Side-chain changes in a minibinder against a Geodermatophilus YD repeat protein

The starting design was a 65-residue minibinder built from β-strands and a helix, and it had no reliably predicted position on its target. That target was a YD repeat-containing protein from Geodermatophilus, possibly a single domain of it.

Target sequence: MWPASPPGPVRAGAHHDHRHGHPRAGDARAAALRTLDRRVGTRAVSDPGGLGGEVRYEWMAGGCWLVQHVDLRHGDEHDRGAECTGWDESSGELRSHSFGSRGELLEYTYRIEGDLLTTWFGGTDSPARFEGRSSADGTVNEGAWQWPGGGCASTMTRC

Starting binder sequence: PEVVYEQKIRFGSFPITVYILADGSELVVLDYKADNPATDDDEAFLKRFFGVPGVPVYVRRRRIN

A model of the two together, with the target as the first chain:
Amino acid sequence: MWPASPPGPVRAGAHHDHRHGHPRAGDARAAALRTLDRRVGTRAVSDPGGLGGEVRYEWMAGGCWLVQHVDLRHGDEHDRGAECTGWDESSGELRSHSFGSRGELLEYTYRIEGDLLTTWFGGTDSPARFEGRSSADGTVNEGAWQWPGGGCASTMTRC
Amino acid sequence: PEVVYEQKIRFGSFPITVYILADGSELVVLDYKADNPATDDDEAFLKRFFGVPGVPVYVRRRRIN
Repeated sequence: MWPASPPGPVRAGAHHDHRHGHPRAGDARAAALRTLDRRVGTRAVSDPGGLGGEVRYEWMAGGCWLVQHVDLRHGDEHDRGAECTGWDESSGELRSHSFGSRGELLEYTYRIEGDLLTTWFGGTDSPARFEGRSSADGTVNEGAWQWPGGGCASTMTRC
Repeated sequence: PEVVYEQKIRFGSFPITVYILADGSELVVLDYKADNPATDDDEAFLKRFFGVPGVPVYVRRRRIN
């Protein structure tokens, strides 16, 4: 359940340090895009239910879109796809477009403030959002999706 | 329950609207045309895709032509 699960697997943490290739400015756009640098890299994904596989984050040429490549398996299901996250001028937020291999097309909004990751299904007015934090060494992201009347915990671990 | 949020998305050739209701449940409406009908497998996939433990998810098909 890739898009209905926690947003993209484990954030990058301490091993990415890419400051080149991004627009260099003091404006809100440049600052927001730099918050995505921590996600760069490859992560193994697993859970007790038998989910497995990998995700890989890389900047698209030009430094305007962080691309997440998804290759996950659960039983006989094989979820492949991509998510592109970039600056949205109209909202002033980082927005993503998620493309699933079965023709899914969804949108999320991301905000990264220090170790806190917030992801909304849709826009920031959405009641469905994920809030998570990185561990001190960046190897584990723990958080939860929030809904009116409910919620579920989610944990991702870097391999 | 009252709709508090919606997002229009796509699932292959199908337009889909995802509603979040005030009680936290989800309603997923899949629009289809007679020459490309949605199937039980499409519904099952969407119910699993949007499934969250403890959150009711309802999937409906709606013919639009």

All structures and outcomes here were predicted by computer, and none was measured at the bench. Each design was made from the best one so far, called the baseline, and compared with it.

Tyr5Ser, in the binder's first strand, was inferior to the starting design by the score. It exchanged a large phenolic side chain for a small polar one. Neither version could be placed reliably on the target, so contacts could not explain the loss.

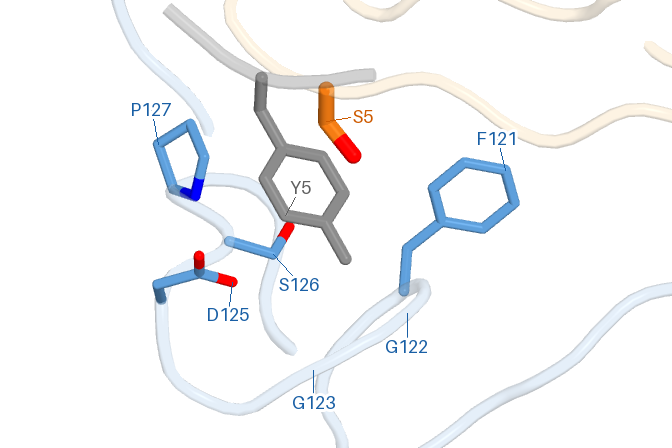
Binder Tyr5Ser, with the old side chain in gray, the new one in orange and target residues including Phe121, Gly123 and Pro127 in blue. Only one of the repeated predictions is pictured each time, with dashes for its possible hydrogen bonds; the discussion ignores those that don't recur across predictions.

Arg10Phe, further along that strand, gave weaker predicted binding and was dropped. An aromatic ring replaced a positive charge, but the binder's placement remained uncertain, leaving no contacts to interpret.

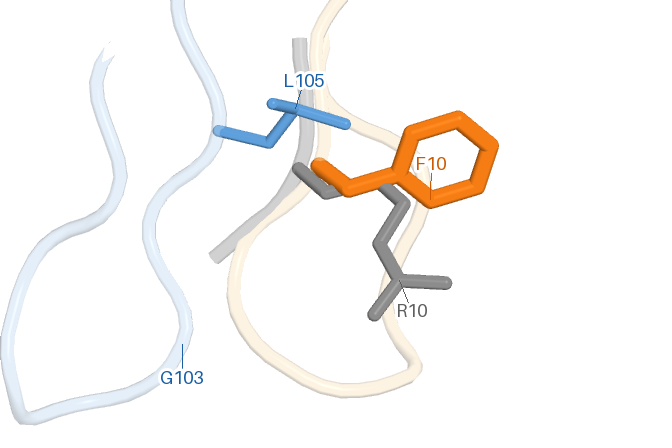
Binder Arg10Phe with target Gly103 and Leu105.

Phe11Leu produced a large predicted gain and became the baseline. The binder now took up a defined position, in which Leu11, at the end of the first strand, rested against target Glu104. A glutamate offers nonpolar carbons below its charged tip, and leucine may have fitted against them where a bulky, rigid ring could not.

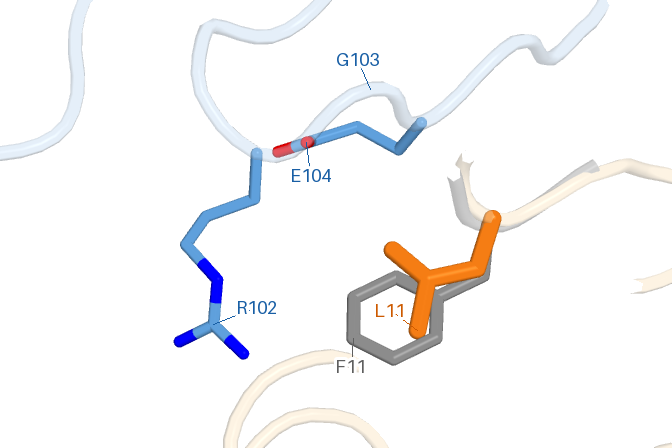
Binder Phe11Leu beside target Arg102, Gly103 and Glu104.

Ile20Val/Asp23Leu was far inferior by the score. In the baseline, Ile20 of the binder's second strand lay against target Pro127 and Pro148, while loop residue Asp23 grazed target Pro148 and Gly149. With both changed, the placement became uncertain again. Shortening a hydrophobic contact or removing a polar loop residue could each have been responsible.

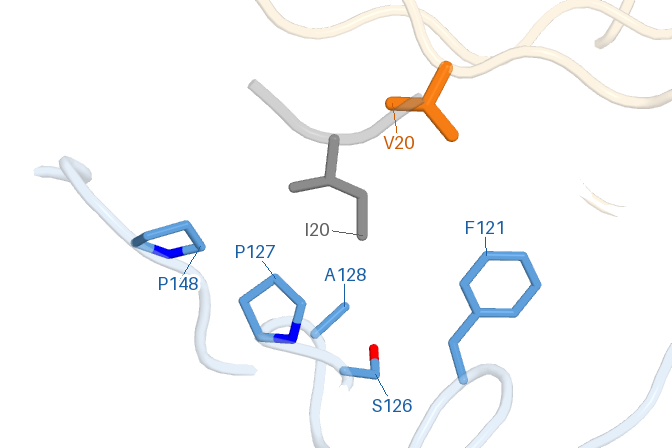
Binder Ile20Val, laid onto the earlier design's pose, near target Phe121, Pro127 and Pro148.

Ile9Phe brought a large predicted loss. Ile9, in the binder's first strand, had contacted target Leu106 and Phe121. The ring kept both and added target Leu105, while binder Glu26, Phe49 and Phe50 newly reached target Trp147, Met1 and Leu106, respectively. These added contacts did not explain the loss, although the larger residue may have strained the fit. Isoleucine stayed.

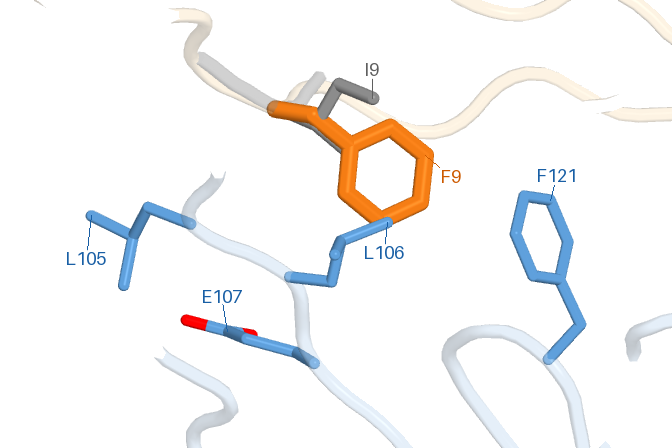
Binder Ile9Phe with target Leu105, Leu106, Glu107 and Phe121.

Glu26Thr/Arg60Glu strengthened predicted binding, and both mutations joined Leu11 in the baseline. In the binder's third strand, Glu26 had made no consistent contact, whereas Thr26 formed a hydrogen bond to target Trp147. Binder Ile20 also reached that tryptophan, and binder Val52 and Pro53 met target Gly151 and Cys152, respectively. Position 60, in the fourth strand, had no lasting target contact in either form. The contacts pointed toward threonine, but the paired change could not establish its share.

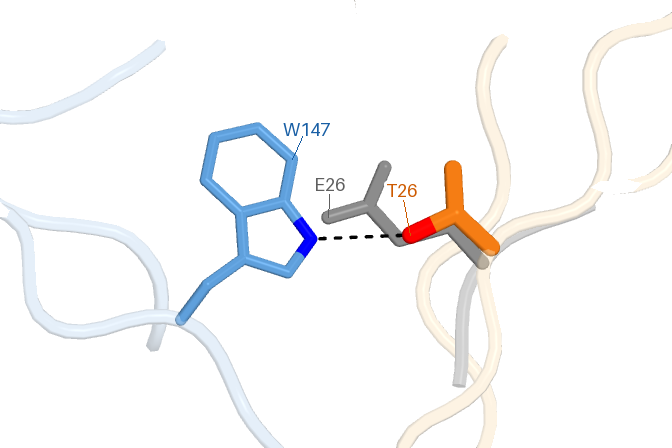
Binder Glu26Thr beside target Trp147.

Thr26Leu was inferior to this new baseline by the score. Leucine, lacking a hydroxyl, lost the hydrogen bond and only brushed target Trp147. Binder Ile20 and Val52 parted from target Trp147 and Gly151, respectively, and binder Arg48 lost a salt bridge to target Asp79 while approaching the like charge of target Arg102. A small hydrogen-bonding residue appeared to suit position 26 better.

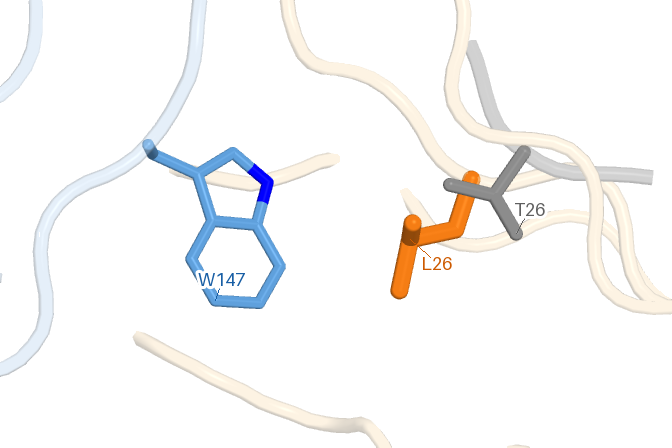
Binder Thr26Leu beside target Trp147.

Val55Ser left predicted binding about the same and was not adopted. Valine, in a binder loop, had covered target Trp147, Gly149 and Gly150. Serine merely skimmed the tryptophan, and binder Phe49 lost contact with target Glu104. The valine's packing therefore seemed dispensable.

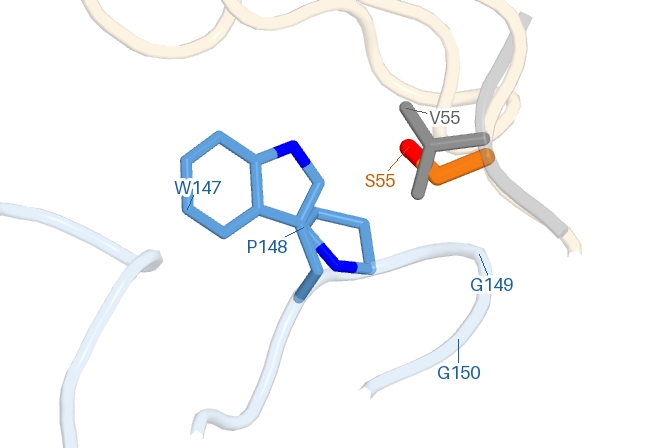
Binder Val55Ser with target Trp147 through Gly150.

Arg48Lys/Val55Leu came out roughly level with the baseline, which was retained. Arg48, on the binder's helix, had formed salt bridges with target Glu77 and Asp79. Lysine kept only the first, and Leu55 touched only target Trp147. Binder Ile20 and Thr26 also lost their links to that tryptophan, as did Val52 to target Gly151. New backbone hydrogen bonds, from binder Lys48 and Phe49 to target Met1 and Trp2, may have compensated.

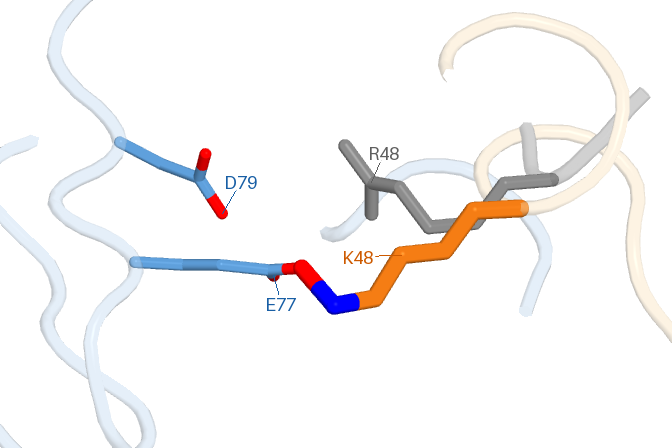
Binder Arg48Lys with target Glu77 and Asp79.

With Tyr5Leu, predicted binding was far weaker. The binder's tyrosine had hydrogen-bonded to the backbone of target Gly123 and lain along Asp125, Ser126 and Pro127 in the same target loop. Leucine offered neither a hydroxyl nor a flat ring, and the binder lost its defined position, suggesting that tyrosine served as an anchor.

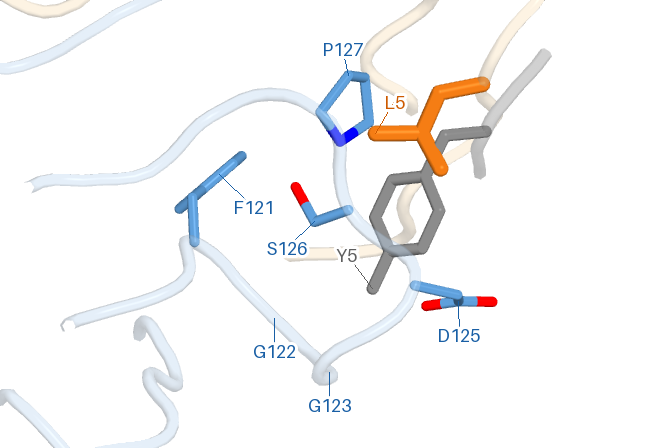
Binder Tyr5Leu near target Gly123, Asp125, Ser126 and Pro127.

Gly24Lys was superior by the score and was carried forward. Glycine, at the start of the binder's third strand, had scarcely reached target Pro148 and Gly149, whereas lysine settled against both. No salt bridge appeared, so the gain plausibly came from lysine's long carbon chain lying along this uncharged target loop.

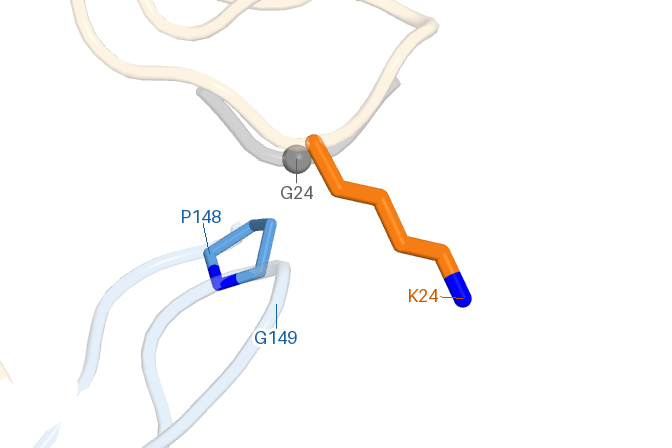
Binder Gly24Lys beside target Pro148 and Gly149.

Phe45Tyr made no appreciable difference to predicted binding, so phenylalanine remained. Both rings, projecting from the binder's helix, leaned on target Arg102 and Glu104, and tyrosine added a hydrogen bond to the glutamate. Such a bond may gain little when it replaces bonds to water.

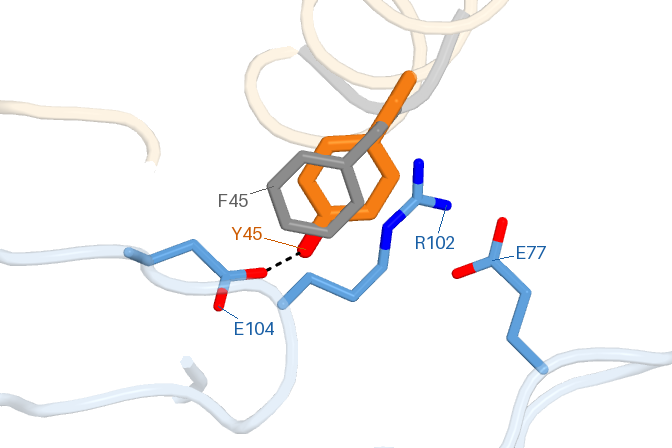
Binder Phe45Tyr with target Glu77, Arg102 and Glu104.

Tyr5Met caused a large predicted loss. Without the tyrosine's hydrogen bond to target Gly123 and its packing along target Asp125 to Pro127, the binder could not be positioned reliably. A flexible hydrophobic chain evidently could not stand in for the phenol, just as branched leucine could not.

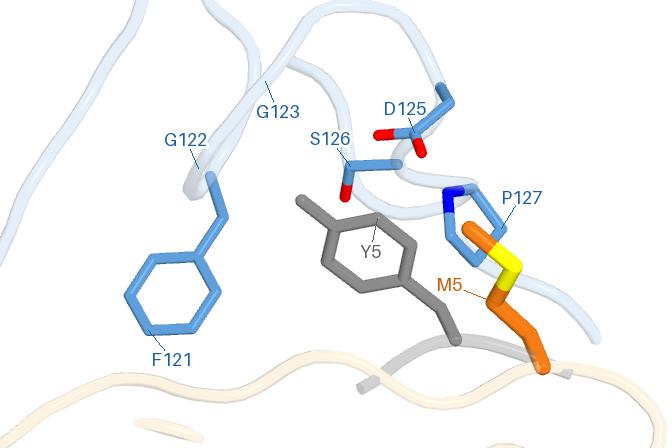
Binder Tyr5Met near target Gly123, Asp125, Ser126 and Pro127.

Lys24Tyr weakened predicted binding, and lysine was kept. The ring still met target Pro148 but no longer Gly149. Binder Ile20, Phe50 and Val55 also separated from target Pro148, Trp147 and Gly149, respectively. Since lysine outranked both glycine and tyrosine, the position seemed to favor reach combined with flexibility.

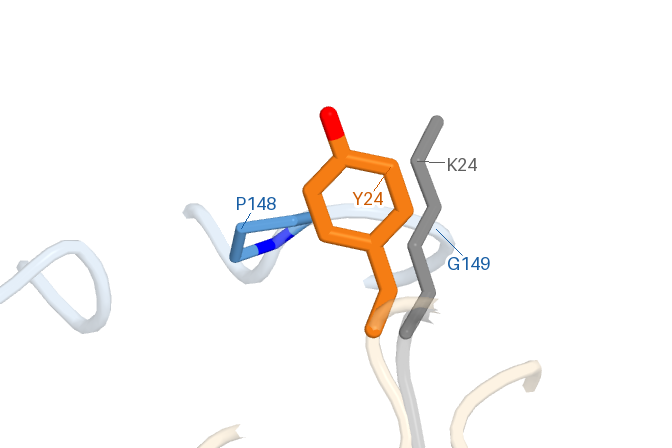
Binder Lys24Tyr beside target Pro148 and Gly149.

Tyr5Ile/Ile20Val was far inferior to the baseline by the score. Binder Tyr5 had held the target loop around Gly123, and Ile20 had touched target Pro127, Trp147 and Pro148, but the double mutant had no dependable placement. Earlier designs suggested that losing tyrosine could have sufficed, so the effect of Ile20Val alone remained unknown.

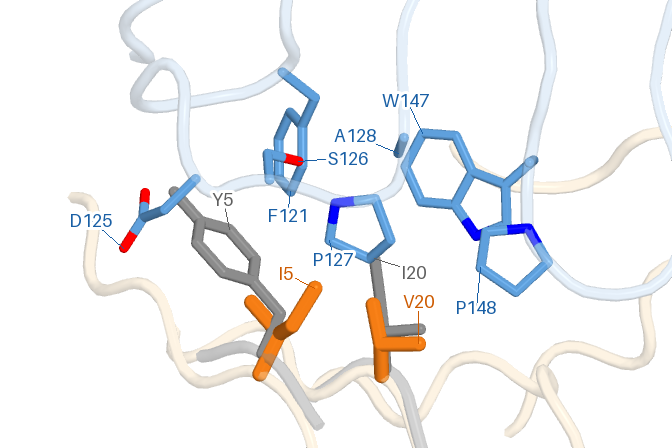
Binder Tyr5Ile/Ile20Val, laid onto the earlier design's pose, near target Asp125, Pro127, Trp147 and Pro148.

Gly54Pro led to a predicted loss. The binder's loop glycine had lightly touched target Gly149 and Gly150. Proline pressed on target Gly151 instead, and binder Pro53 reached target Trp2 and Trp147. However, binder Val52 lost target Trp147 and Gly151, while binder Arg48 gave up its bridge to target Asp79 and neared target Arg102. Proline's restricted backbone probably reshaped the loop at its neighbors' expense.

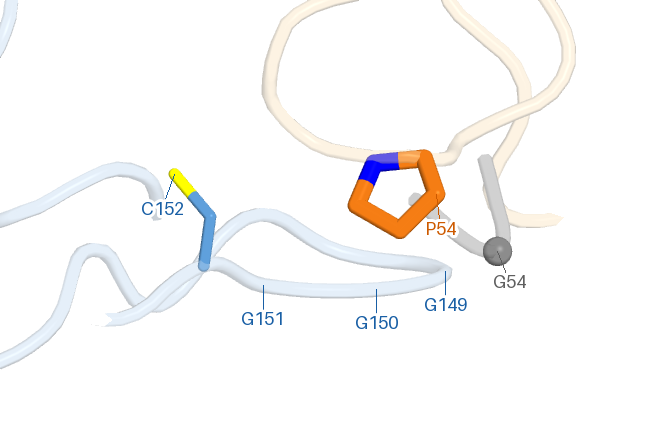
Binder Gly54Pro with target Gly149 through Cys152.

Phe49Trp was comparable to the baseline by the score and was not retained. This helix residue kept its contacts with target Glu104 and Leu106 and extended to target Met1 and Trp2, while binder Phe50 gained target Leu106. There was apparently room for a larger ring but little reward for it.

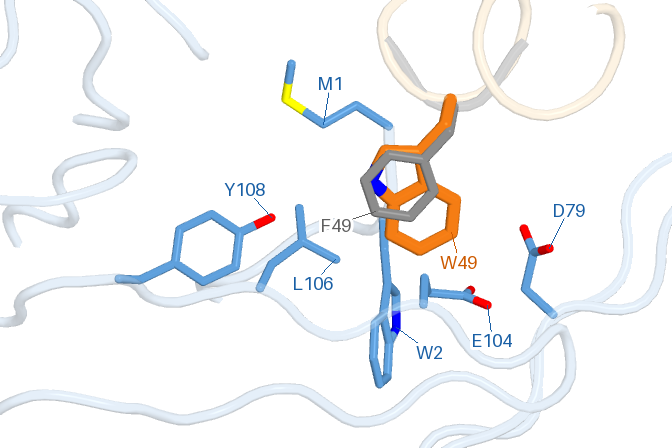
Binder Phe49Trp near target Met1, Trp2, Glu104 and Leu106.

Leu11Val left predicted binding essentially unchanged, so leucine stayed. Leucine by now contacted target Arg102 as well as Glu104. Valine kept only the glutamate, and binder Phe49 gained a backbone hydrogen bond with target Met1. Either aliphatic residue seemed to fit where phenylalanine had done poorly.

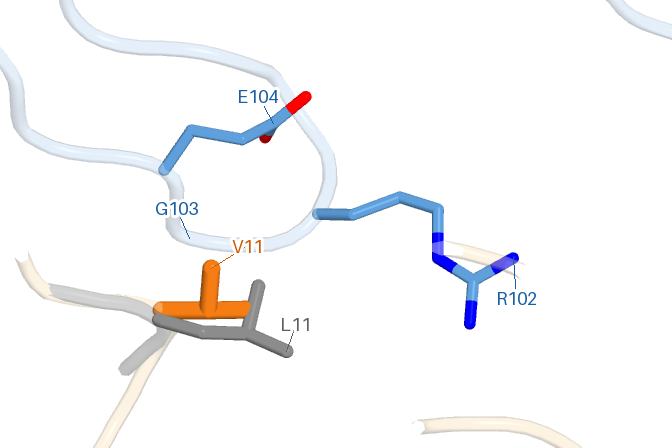
Binder Leu11Val beside target Arg102, Gly103 and Glu104.

The best design overall carried Phe11Leu/Gly24Lys/Glu26Thr/Arg60Glu. It was far superior to the start by the score, and its interface was predicted with confidence.

Final binder sequence: PEVVYEQKIRLGSFPITVYILADKSTLVVLDYKADNPATDDDEAFLKRFFGVPGVPVYVERRRIN

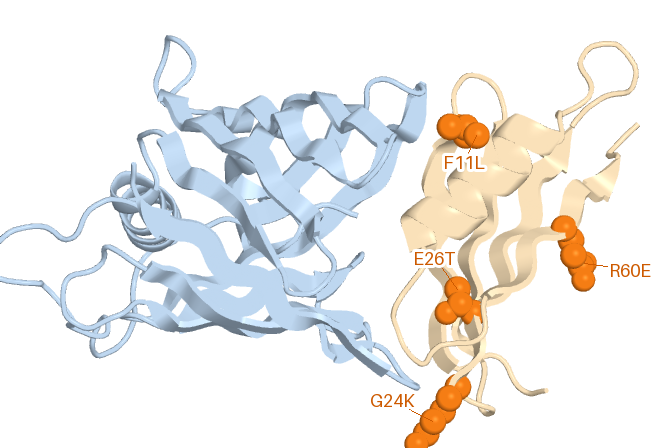
The whole final complex, with the target in pale blue, the binder in pale orange and side chains that differ from the start as orange spheres.

The predictions favored a binder whose first strand paired with the target's, through backbone hydrogen bonds from binder Arg10 and the nearby loop residue Gly12 to target Leu105 and Gly103. Along that strand they preferred tyrosine at position 5, isoleucine over phenylalanine at 9, and leucine or valine at 11. Around target Trp147 and its adjoining loop, they favored a flexible lysine at binder position 24 and a hydrogen-bonding threonine at 26, accompanied by hydrophobic Ile20, Phe50 and Val52. The binder's helix supplied aromatic rings at 45 and 49 and a positive charge at 48 facing target Glu77 and Asp79. These three positions tolerated conservative changes, and position 55 even accepted serine.

The changes to avoid, by the same predictions, were replacing binder Tyr5, putting aromatic rings at 9, 11 or 24, using leucine at 26, stiffening Gly54 to proline and combining Ile20Val with Asp23Leu. Phenylalanine at 10 was also disfavored, though tested only in the starting design. Side chains matched in shape and chemistry to their local site fared better than those that simply touched more of the target.